# Substitutions in a minibinder against a putative gamma-glutamylcyclotransferase

Target, a putative gamma-glutamylcyclotransferase from a Verrucomicrobiae bacterium (possibly one domain of it): MTLFAYGTLLVPEIWRAVTGHECPSESASLPGYAIYRVRNADFPGIIPGDSDDFVPGRIFSELNAEVLARLDAYEDKFYDRIKVTLLSTTGDPLQSQAYVVSTDYTSALTSEPWTLEWFQREAMSDYMARHGFR

Starting minibinder, 91 residues: SENLAEELREKYGEEGEEILLSAVAVALALAREKGPKAYERFLEKIKRAIEQAKKEGLKDYAEILERIYELLKKFGSNASKIEKFVREALQ

Here is the predicted structure of the unmutated complex.
Amino acid sequence: MTLFAYGTLLVPEIWRAVTGHECPSESASLPGYAIYRVRNADFPGIIPGDSDDFVPGRIFSELNAEVLARLDAYEDKFYDRIKVTLLSTTGDPLQSQAYVVSTDYTSALTSEPWTLEWFQREAMSDYMARHGFR
Amino acid sequence: SENLAEELREKYGEEGEEILLSAVAVALALAREKGPKAYERFLEKIKRAIEQAKKEGLKDYAEILERIYELLKKFGSNASKIEKFVREALQ
């Protein structure tokens, strides 16, 4: 089982707090999607974008059913976990999964981009405190 | 003597390297499968993303994208040059 992560789960402390595990990961790209900030939240959402759009992130491997269940609970109903085709660092297609904003919640997306730099600088301390992550 | 992937990782952390490798992977796929016009549209998308990042005050992100734009423009839609870069970056 593999998962493409692009947001707060890229922070190792958050990944560990949510999953209770360390999983191997590699850089990957999700073409055709765009990443945005969520209104009144510190986490991002992705939705389909232009064919030139892409989302940088990492493919995590060796996920078991317990890890996936914890991730599903963390992401909750705001996202759907769907099958996606990634590009490896060599440009080859990889089949995986990603959390994409559910159609019920797309109105919660802003037009502002989300980046890990912004999250770490502006939001991460409060985010970690609210979730009780350490 | 470092390559751009190492330089961006050292200056901006793993995010810098990941953005670079992600953009290069897309560029390589376009060069292999879609041709020069699709590649050029991708470059234009990156250029617009630079402008938006500057407008939003995302200085590091804008700098990362500028370095990526310059690299990909230099390669053009030449898949062999892009493949060589990827191999060297991955060692």
């Amino acid at each position: 089982m593999t998962l493409f992560a692009y947001g707060t789960l890229l922070v190792p402390e958050i990944w560990r707090a949510v999953t209770g595990h360390e999983c191997p990961s590699e850089s990957a790209s999700l073409p055709g999607y765009a990443i945005y900030r969520v209104r009144n939240a510190d986490f991002p959402g992705i939705i389909p974008g232009d064919s030139d759009d892409f989302v940088p992130g990492r493919i995590f491997s060796e996920l078991n059913a317990e890890v996936l269940a914890r991730l599903d609970a963390y992401e909750d109903k705001f996202y759907d976990r769907i099958k996606v085709t990634l590009l490896s660092t060599t440009g080859d297609p990889l089949q995986s999964q990603a959390y994409v904003v559910s159609t019920d919640y797309t109105s919660a997306l802003t037009s502002e981009p989300w980046t890990l730099e912004w999250f770490q600088r502006e939001a991460m301390s409060d985010y970690m405190a609210r979730h009780g992550f350490r | 003597s470092e390559n751009l992937a190492e330089e961006l990782r050292e200056k901006y952390g793993e995010e810098g390297e990941e953005i670079l490798l992600s953009a290069v992977a897309v560029a390589l796929a376009l060069a292999r499968e879609k041709g020069p016009k699709a590649y050029e549209r991708f470059l234009e998308k990156i250029k617009r993303a630079i402008e938006q990042a500057k407008k939003e005050g995302l200085k590091d992100y804008a700098e990362i994208l500028e370095r990526i734009y310059e690299l990909l423009k230099k390669f053009g839609s030449n898949a062999s040059k892009i493949e060589k870069f990827v191999r060297e970056a991955l060692q």

The binder's second helix lay across the target's Phe54, Pro56 and Leu87 and the loop carrying Thr89 and Thr90. Its third helix faced an acidic target loop (Asp50, Asp52, Asp53), and several binder residues reached the target's stretch from Glu112 to Glu117.

All structures and substitution effects here were inferred from computer predictions, not measured. Each mutant was compared with the parent sequence, meaning the best design at that point.

## E15L

E15L ranked worse than the starting design. Binder Glu15 had hydrogen-bonded to the backbone of target Leu116 and Glu117 and rested against Leu116. Leucine's side chain cannot form such bonds, which may have removed an anchor. The mutant could not be placed reliably on the target, so its contacts remained unknown.

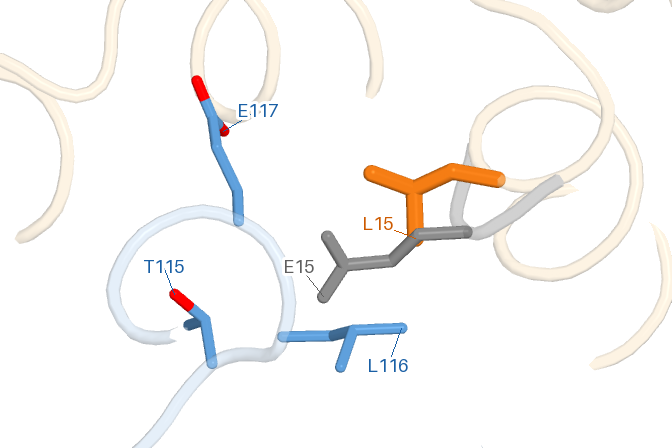
E15L near target Thr115, Leu116 and Glu117, with the old side chain gray, the new one orange and target residues blue. Only one of the repeated predictions is pictured each time, with dashes for its possible hydrogen bonds; the text counts only contacts that most of the models share.

## I19L

I19L left the ranking about the same. In the second helix, Ile19 only grazed target Pro56, whereas leucine packed against both Pro56 and Phe54. Binder Lys45 also gained a salt bridge to target Asp52, but the added contacts brought no clear benefit, and isoleucine stayed.

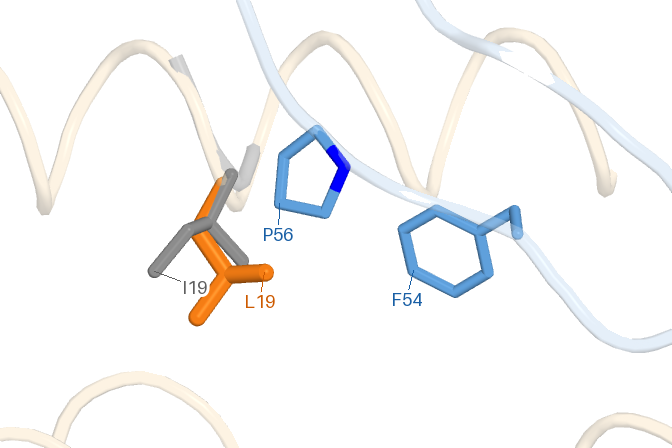
I19L beside target Phe54 and Pro56.

## E18L

E18L was predicted to bind much more tightly and became the parent sequence. Glu18, also in the second helix, had formed a salt bridge with target Arg58. Leucine gave that up and settled against target Ser27, Pro56 and Gly57. Covering this uncharged patch with a nonpolar side chain was probably worth more than the ion pair, since water competes strongly for surface charges.

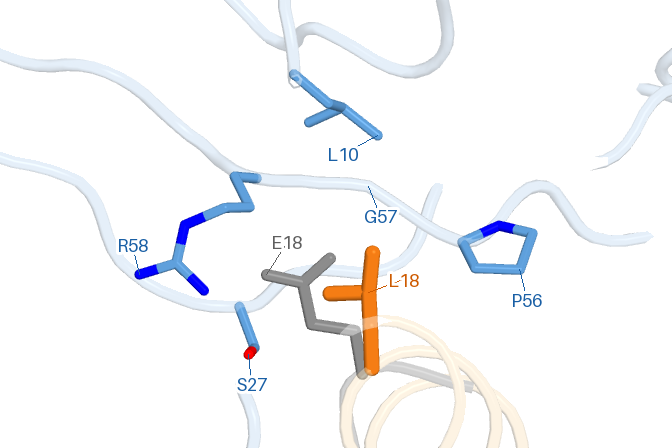
E18L with target Ser27, Pro56, Gly57 and Arg58.

## R41W

On the new parent, R41W was computed to be strongly unfavorable. Arg41, in the third helix, made a salt bridge with target Asp52, which tryptophan hardly reached. Binder Leu21 and Lys45 picked up packing elsewhere, but that apparently could not replace a positive charge facing the acidic loop.

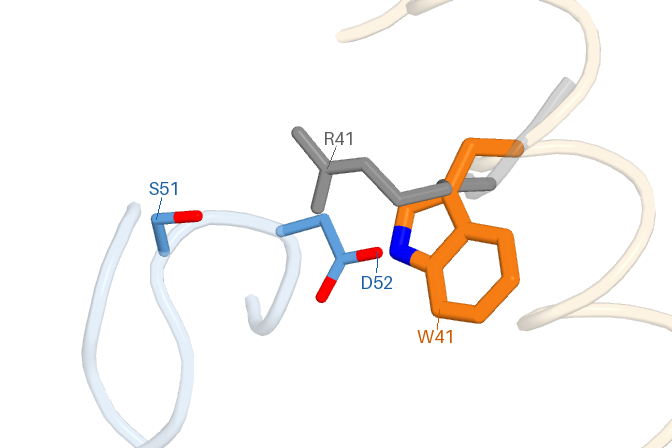
R41W next to target Ser51 and Asp52.

## A25M

A25M was expected to reduce affinity. Ala25 sat against target Thr89, and methionine spread across Ser27 to Ser29 and Leu87 to Thr89. Meanwhile, binder Leu21, Leu28 and Gln52 lost their hold on target Thr89, Thr90 and Pro113, respectively. The longer side chain may have shifted the helix, gaining its own contacts at the expense of others.

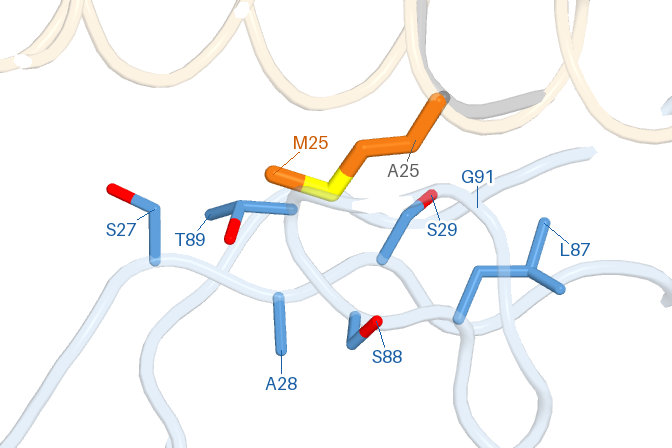
A25M among target Ser27 to Ser29 and Leu87 to Thr89.

## R41E

Reversing a charge with R41E gave a mutant that ranked worse. Arginine's salt bridge to target Asp52 disappeared, and glutamate made only marginal contact with that like-charged residue. Binder Lys45 formed its own bridge to Asp52, evidently without making up the loss.

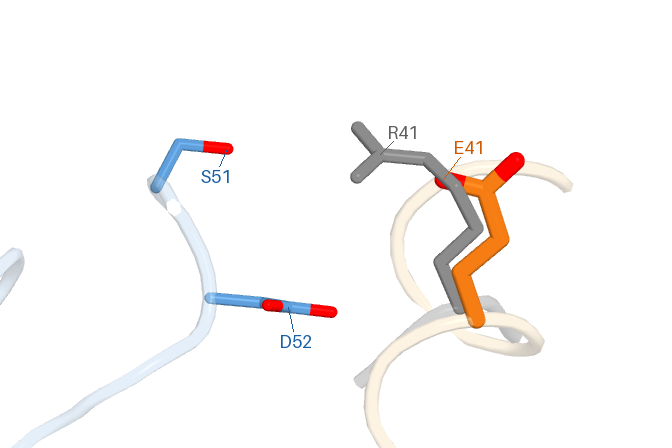
R41E facing target Ser51 and Asp52.

## S22T

S22T was predicted to bind far more weakly. In the parent, Ser22 hydrogen-bonded to target Ser29 and fitted against Phe54 and Pro56. Threonine kept the packing and added target Ala28, but lost the hydrogen bond despite having a hydroxyl. Binder Ile19, Leu28 and Glu56 also lost contacts, suggesting that even one extra methyl group disturbed the seating of the helix.

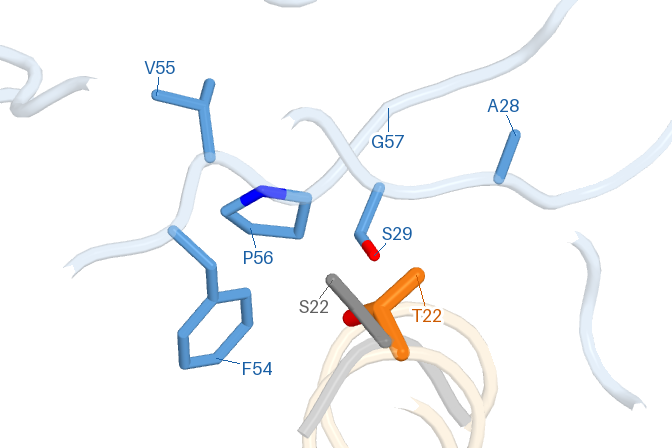
S22T with target Ala28, Ser29, Phe54 and Pro56.

## R32A

Shortening an arginine with R32A was computed to be highly unfavorable. From the second helix, Arg32 had hydrogen-bonded to the backbone of target Thr90 and formed a salt bridge with Asp92. Alanine kept no consistent contact with the target, and losing both polar links was the likely cost.

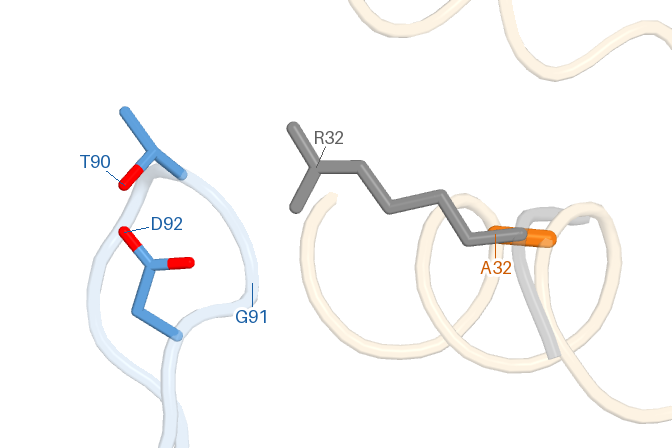
R32A opposite target Thr90, Gly91 and Asp92.

## E56L

E56L made no appreciable difference to predicted binding and was not kept. Glu56, in the third helix, packed on target Glu112 and Pro113, which put two negative charges close together. Leucine touched the same residues without that repulsion, so removing the charge did not seem sufficient to help.

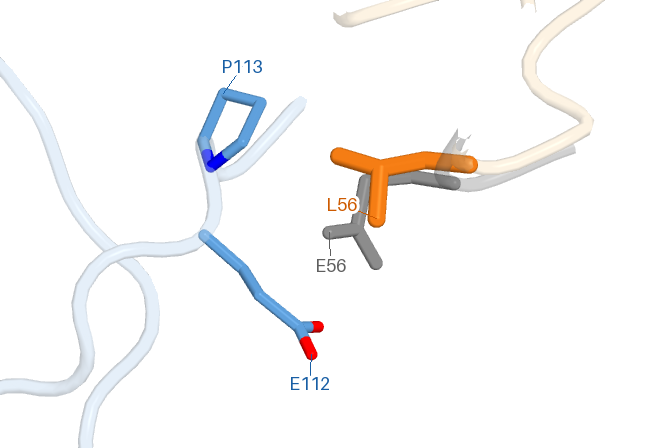
E56L beside target Glu112 and Pro113.

## R32H

With R32H, the binder was expected to lose affinity. Histidine retained neither arginine's hydrogen bond to the backbone of target Thr90 nor its salt bridge to Asp92, and found no stable replacement. Although polar, it is shorter and mostly uncharged at neutral pH. As with alanine, both reach and charge appeared to be missing.

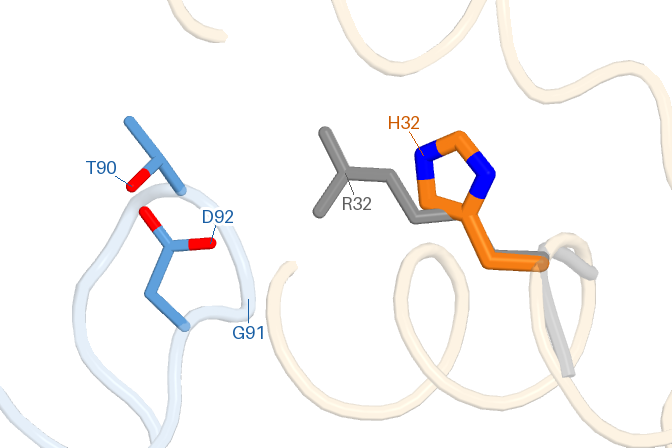
R32H near target Thr90, Gly91 and Asp92.

## R41Y

The R41Y mutant ranked worse than the parent sequence. Tyrosine packed against target Asp52 but could not reproduce arginine's salt bridge. Tryptophan, glutamate and tyrosine had all given up the positive charge, making it the simplest explanation for the preference for arginine.

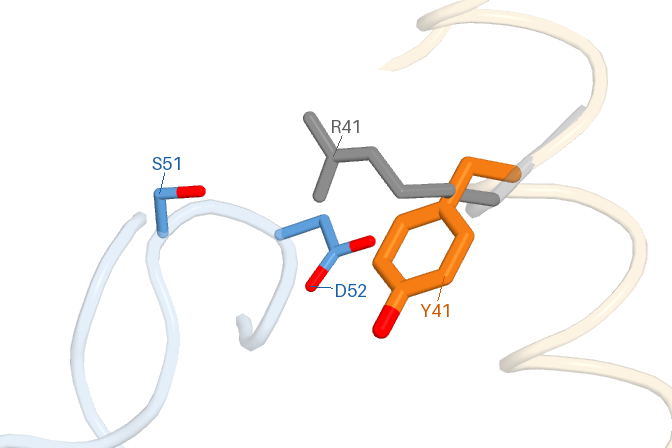
R41Y alongside target Ser51 and Asp52.

## L58N

L58N was predicted to weaken binding. Leu58, in the loop after the third helix, lightly brushed target Arg37, Pro113 and Thr115. Asparagine brushed only Thr115, and binder Glu56 stopped packing on target Glu112. Such faint contacts did not fully explain the result, though leucine may have helped hold the loop in place.

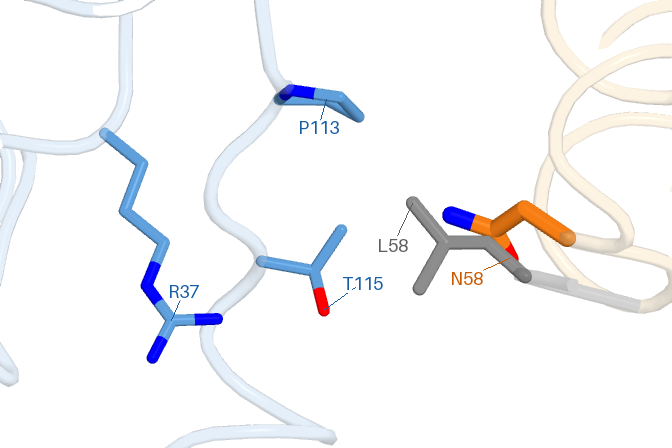
L58N with target Arg37, Pro113 and Thr115.

## E56F

E56F was expected to enhance affinity, and it joined E18L in the parent sequence. Phenylalanine kept glutamate's contacts with target Glu112 and Pro113, removed the like-charge pairing and extended to Ser111. This came despite binder Gln52 and Asp60 losing their packing on target Pro113 and Glu117. Because leucine had also removed the charge without benefit, the gain probably came from the broad aromatic ring, a type of side chain that often packs well on proline.

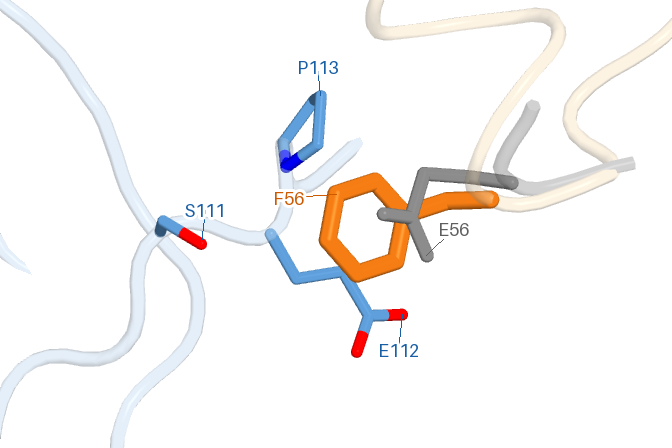
E56F against target Ser111, Glu112 and Pro113.

## A29Y

Added to this double mutant, A29Y was computed to be roughly neutral. In the second helix, alanine and tyrosine both packed on target Leu87, while binder Leu21 lost contact with target Thr89 in the mutant. There seemed to be room for the ring, but it found no new partner, and alanine was retained.

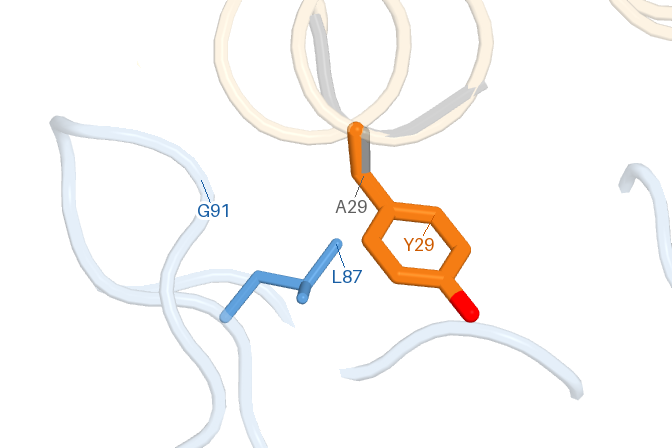
A29Y near target Leu87 and Gly91.

## L18H

L18H ranked far worse. Histidine kept leucine's contacts with target Ser27, Pro56 and Gly57, reached Arg58, and hydrogen-bonded to Ser27 and the Gly57 backbone. However, binder Ser22 lost its backbone hydrogen bond with target Ser29, and binder Glu15 and Phe56 lost packing on target Thr115 and Ser111. Like the original glutamate, histidine made polar links yet fell short of leucine, consistent with a preference for nonpolar packing here.

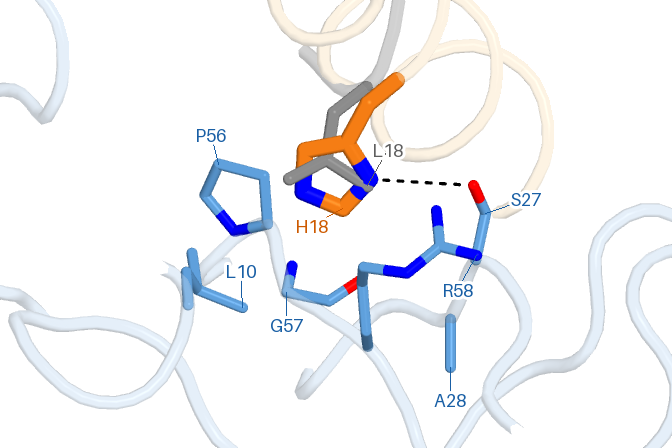
L18H among target Ser27, Pro56, Gly57 and Arg58.

## S22W

A large drop in affinity was predicted for S22W. The parent's Ser22 hydrogen-bonded to target Ser29 while tucked against Phe54 and Pro56. No trustworthy arrangement of the complex emerged with tryptophan. Given the result with threonine, the indole was probably much too large for this space.

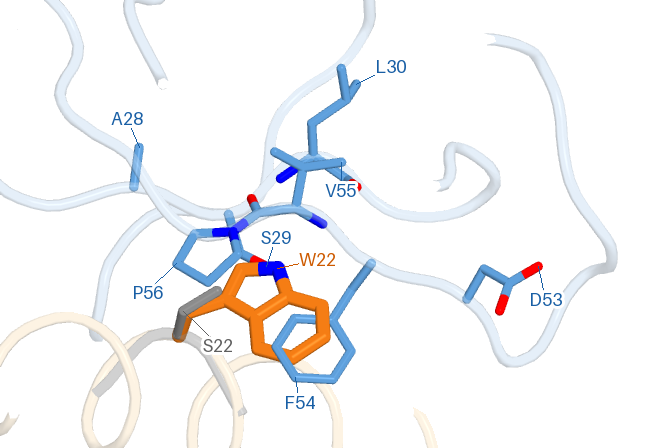
S22W overlaid on the parent's pose, with target Ser29, Phe54 and Pro56.

## S22M

S22M was computed to be very unfavorable. Methionine lacks the hydroxyl that serine offered to target Ser29, and the mutant's position on the target was too uncertain for contacts to be read. Branched, aromatic and flexible replacements had now all ranked far below serine, pointing to a tight size limit along with a need for the hydrogen bond.

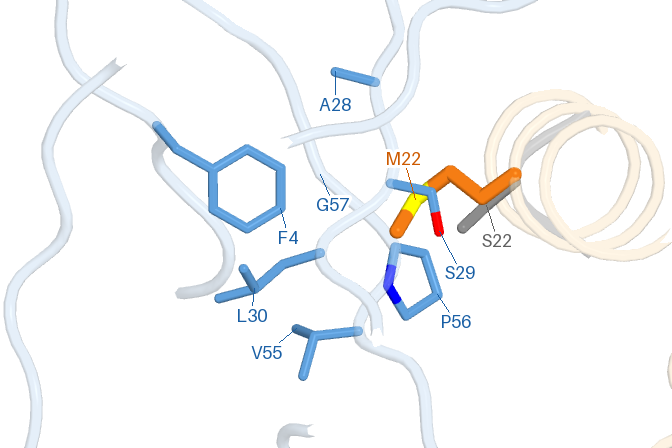
S22M overlaid on the parent's pose, near target Ala28, Ser29 and Pro56.

## L28H

Predicted affinity was essentially unchanged by L28H, so leucine remained. Leu28, in the second helix, packed on target Thr90, whereas histidine hydrogen-bonded to that residue's backbone. Binder Arg32 gained a hydrogen bond to the target's Gly91 backbone and binder Tyr61 reached target Pro113, but binder Leu21 left target Thr89. The gains and losses appeared to cancel.

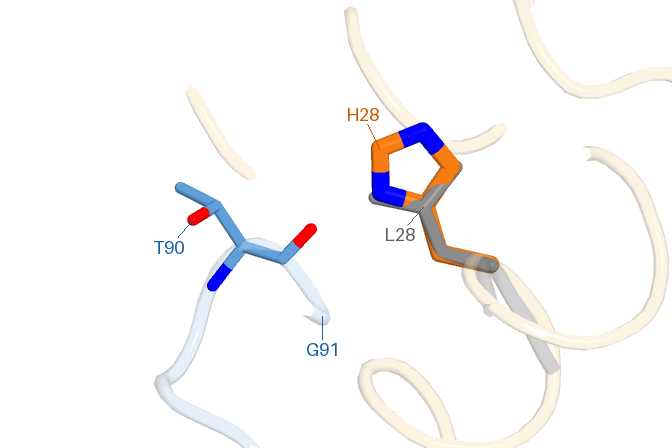
L28H beside target Thr90 and Gly91.

## The resulting design and the target's preferences

The best design carried E18L and E56F. It ranked far better than the start, with a confidently predicted interface.

Final sequence: SENLAEELREKYGEEGELILLSAVAVALALAREKGPKAYERFLEKIKRAIEQAKKFGLKDYAEILERIYELLKKFGSNASKIEKFVREALQ

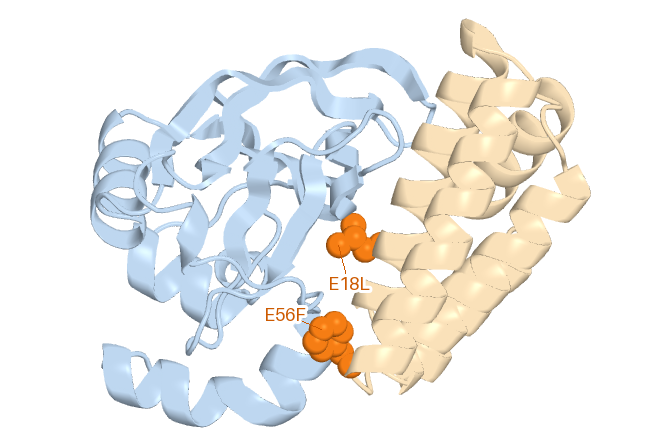
The final complex, with the target pale blue, the binder pale orange and the E18L and E56F side chains as orange spheres.

The predictions favored a second helix seated closely on the target's Phe54, Pro56 and Leu87. Along it, binder position 18 did best with a nonpolar leucine over target Ser27, Pro56 and Gly57. Position 22 called for a small serine hydrogen-bonded to target Ser29, and position 25 preferred alanine to methionine. Away from that helix, position 56 favored an aromatic ring over target Ser111 to Pro113, and position 58 preferred leucine to asparagine.

The predictions also favored keeping three polar anchors: binder Glu15 on the backbone of target Leu116 and Glu117, Arg32 on target Thr90 and Asp92, and Arg41 on target Asp52. Binder positions 19, 28 and 29 each tolerated the one alternative tried, without gain.

The changes to avoid were added bulk at positions 22 and 25, polar residues at 18, and loss of those anchors. Extra contacts alone were a poor guide, since A25M and L18H both touched more of the target at the substituted position and still ranked worse.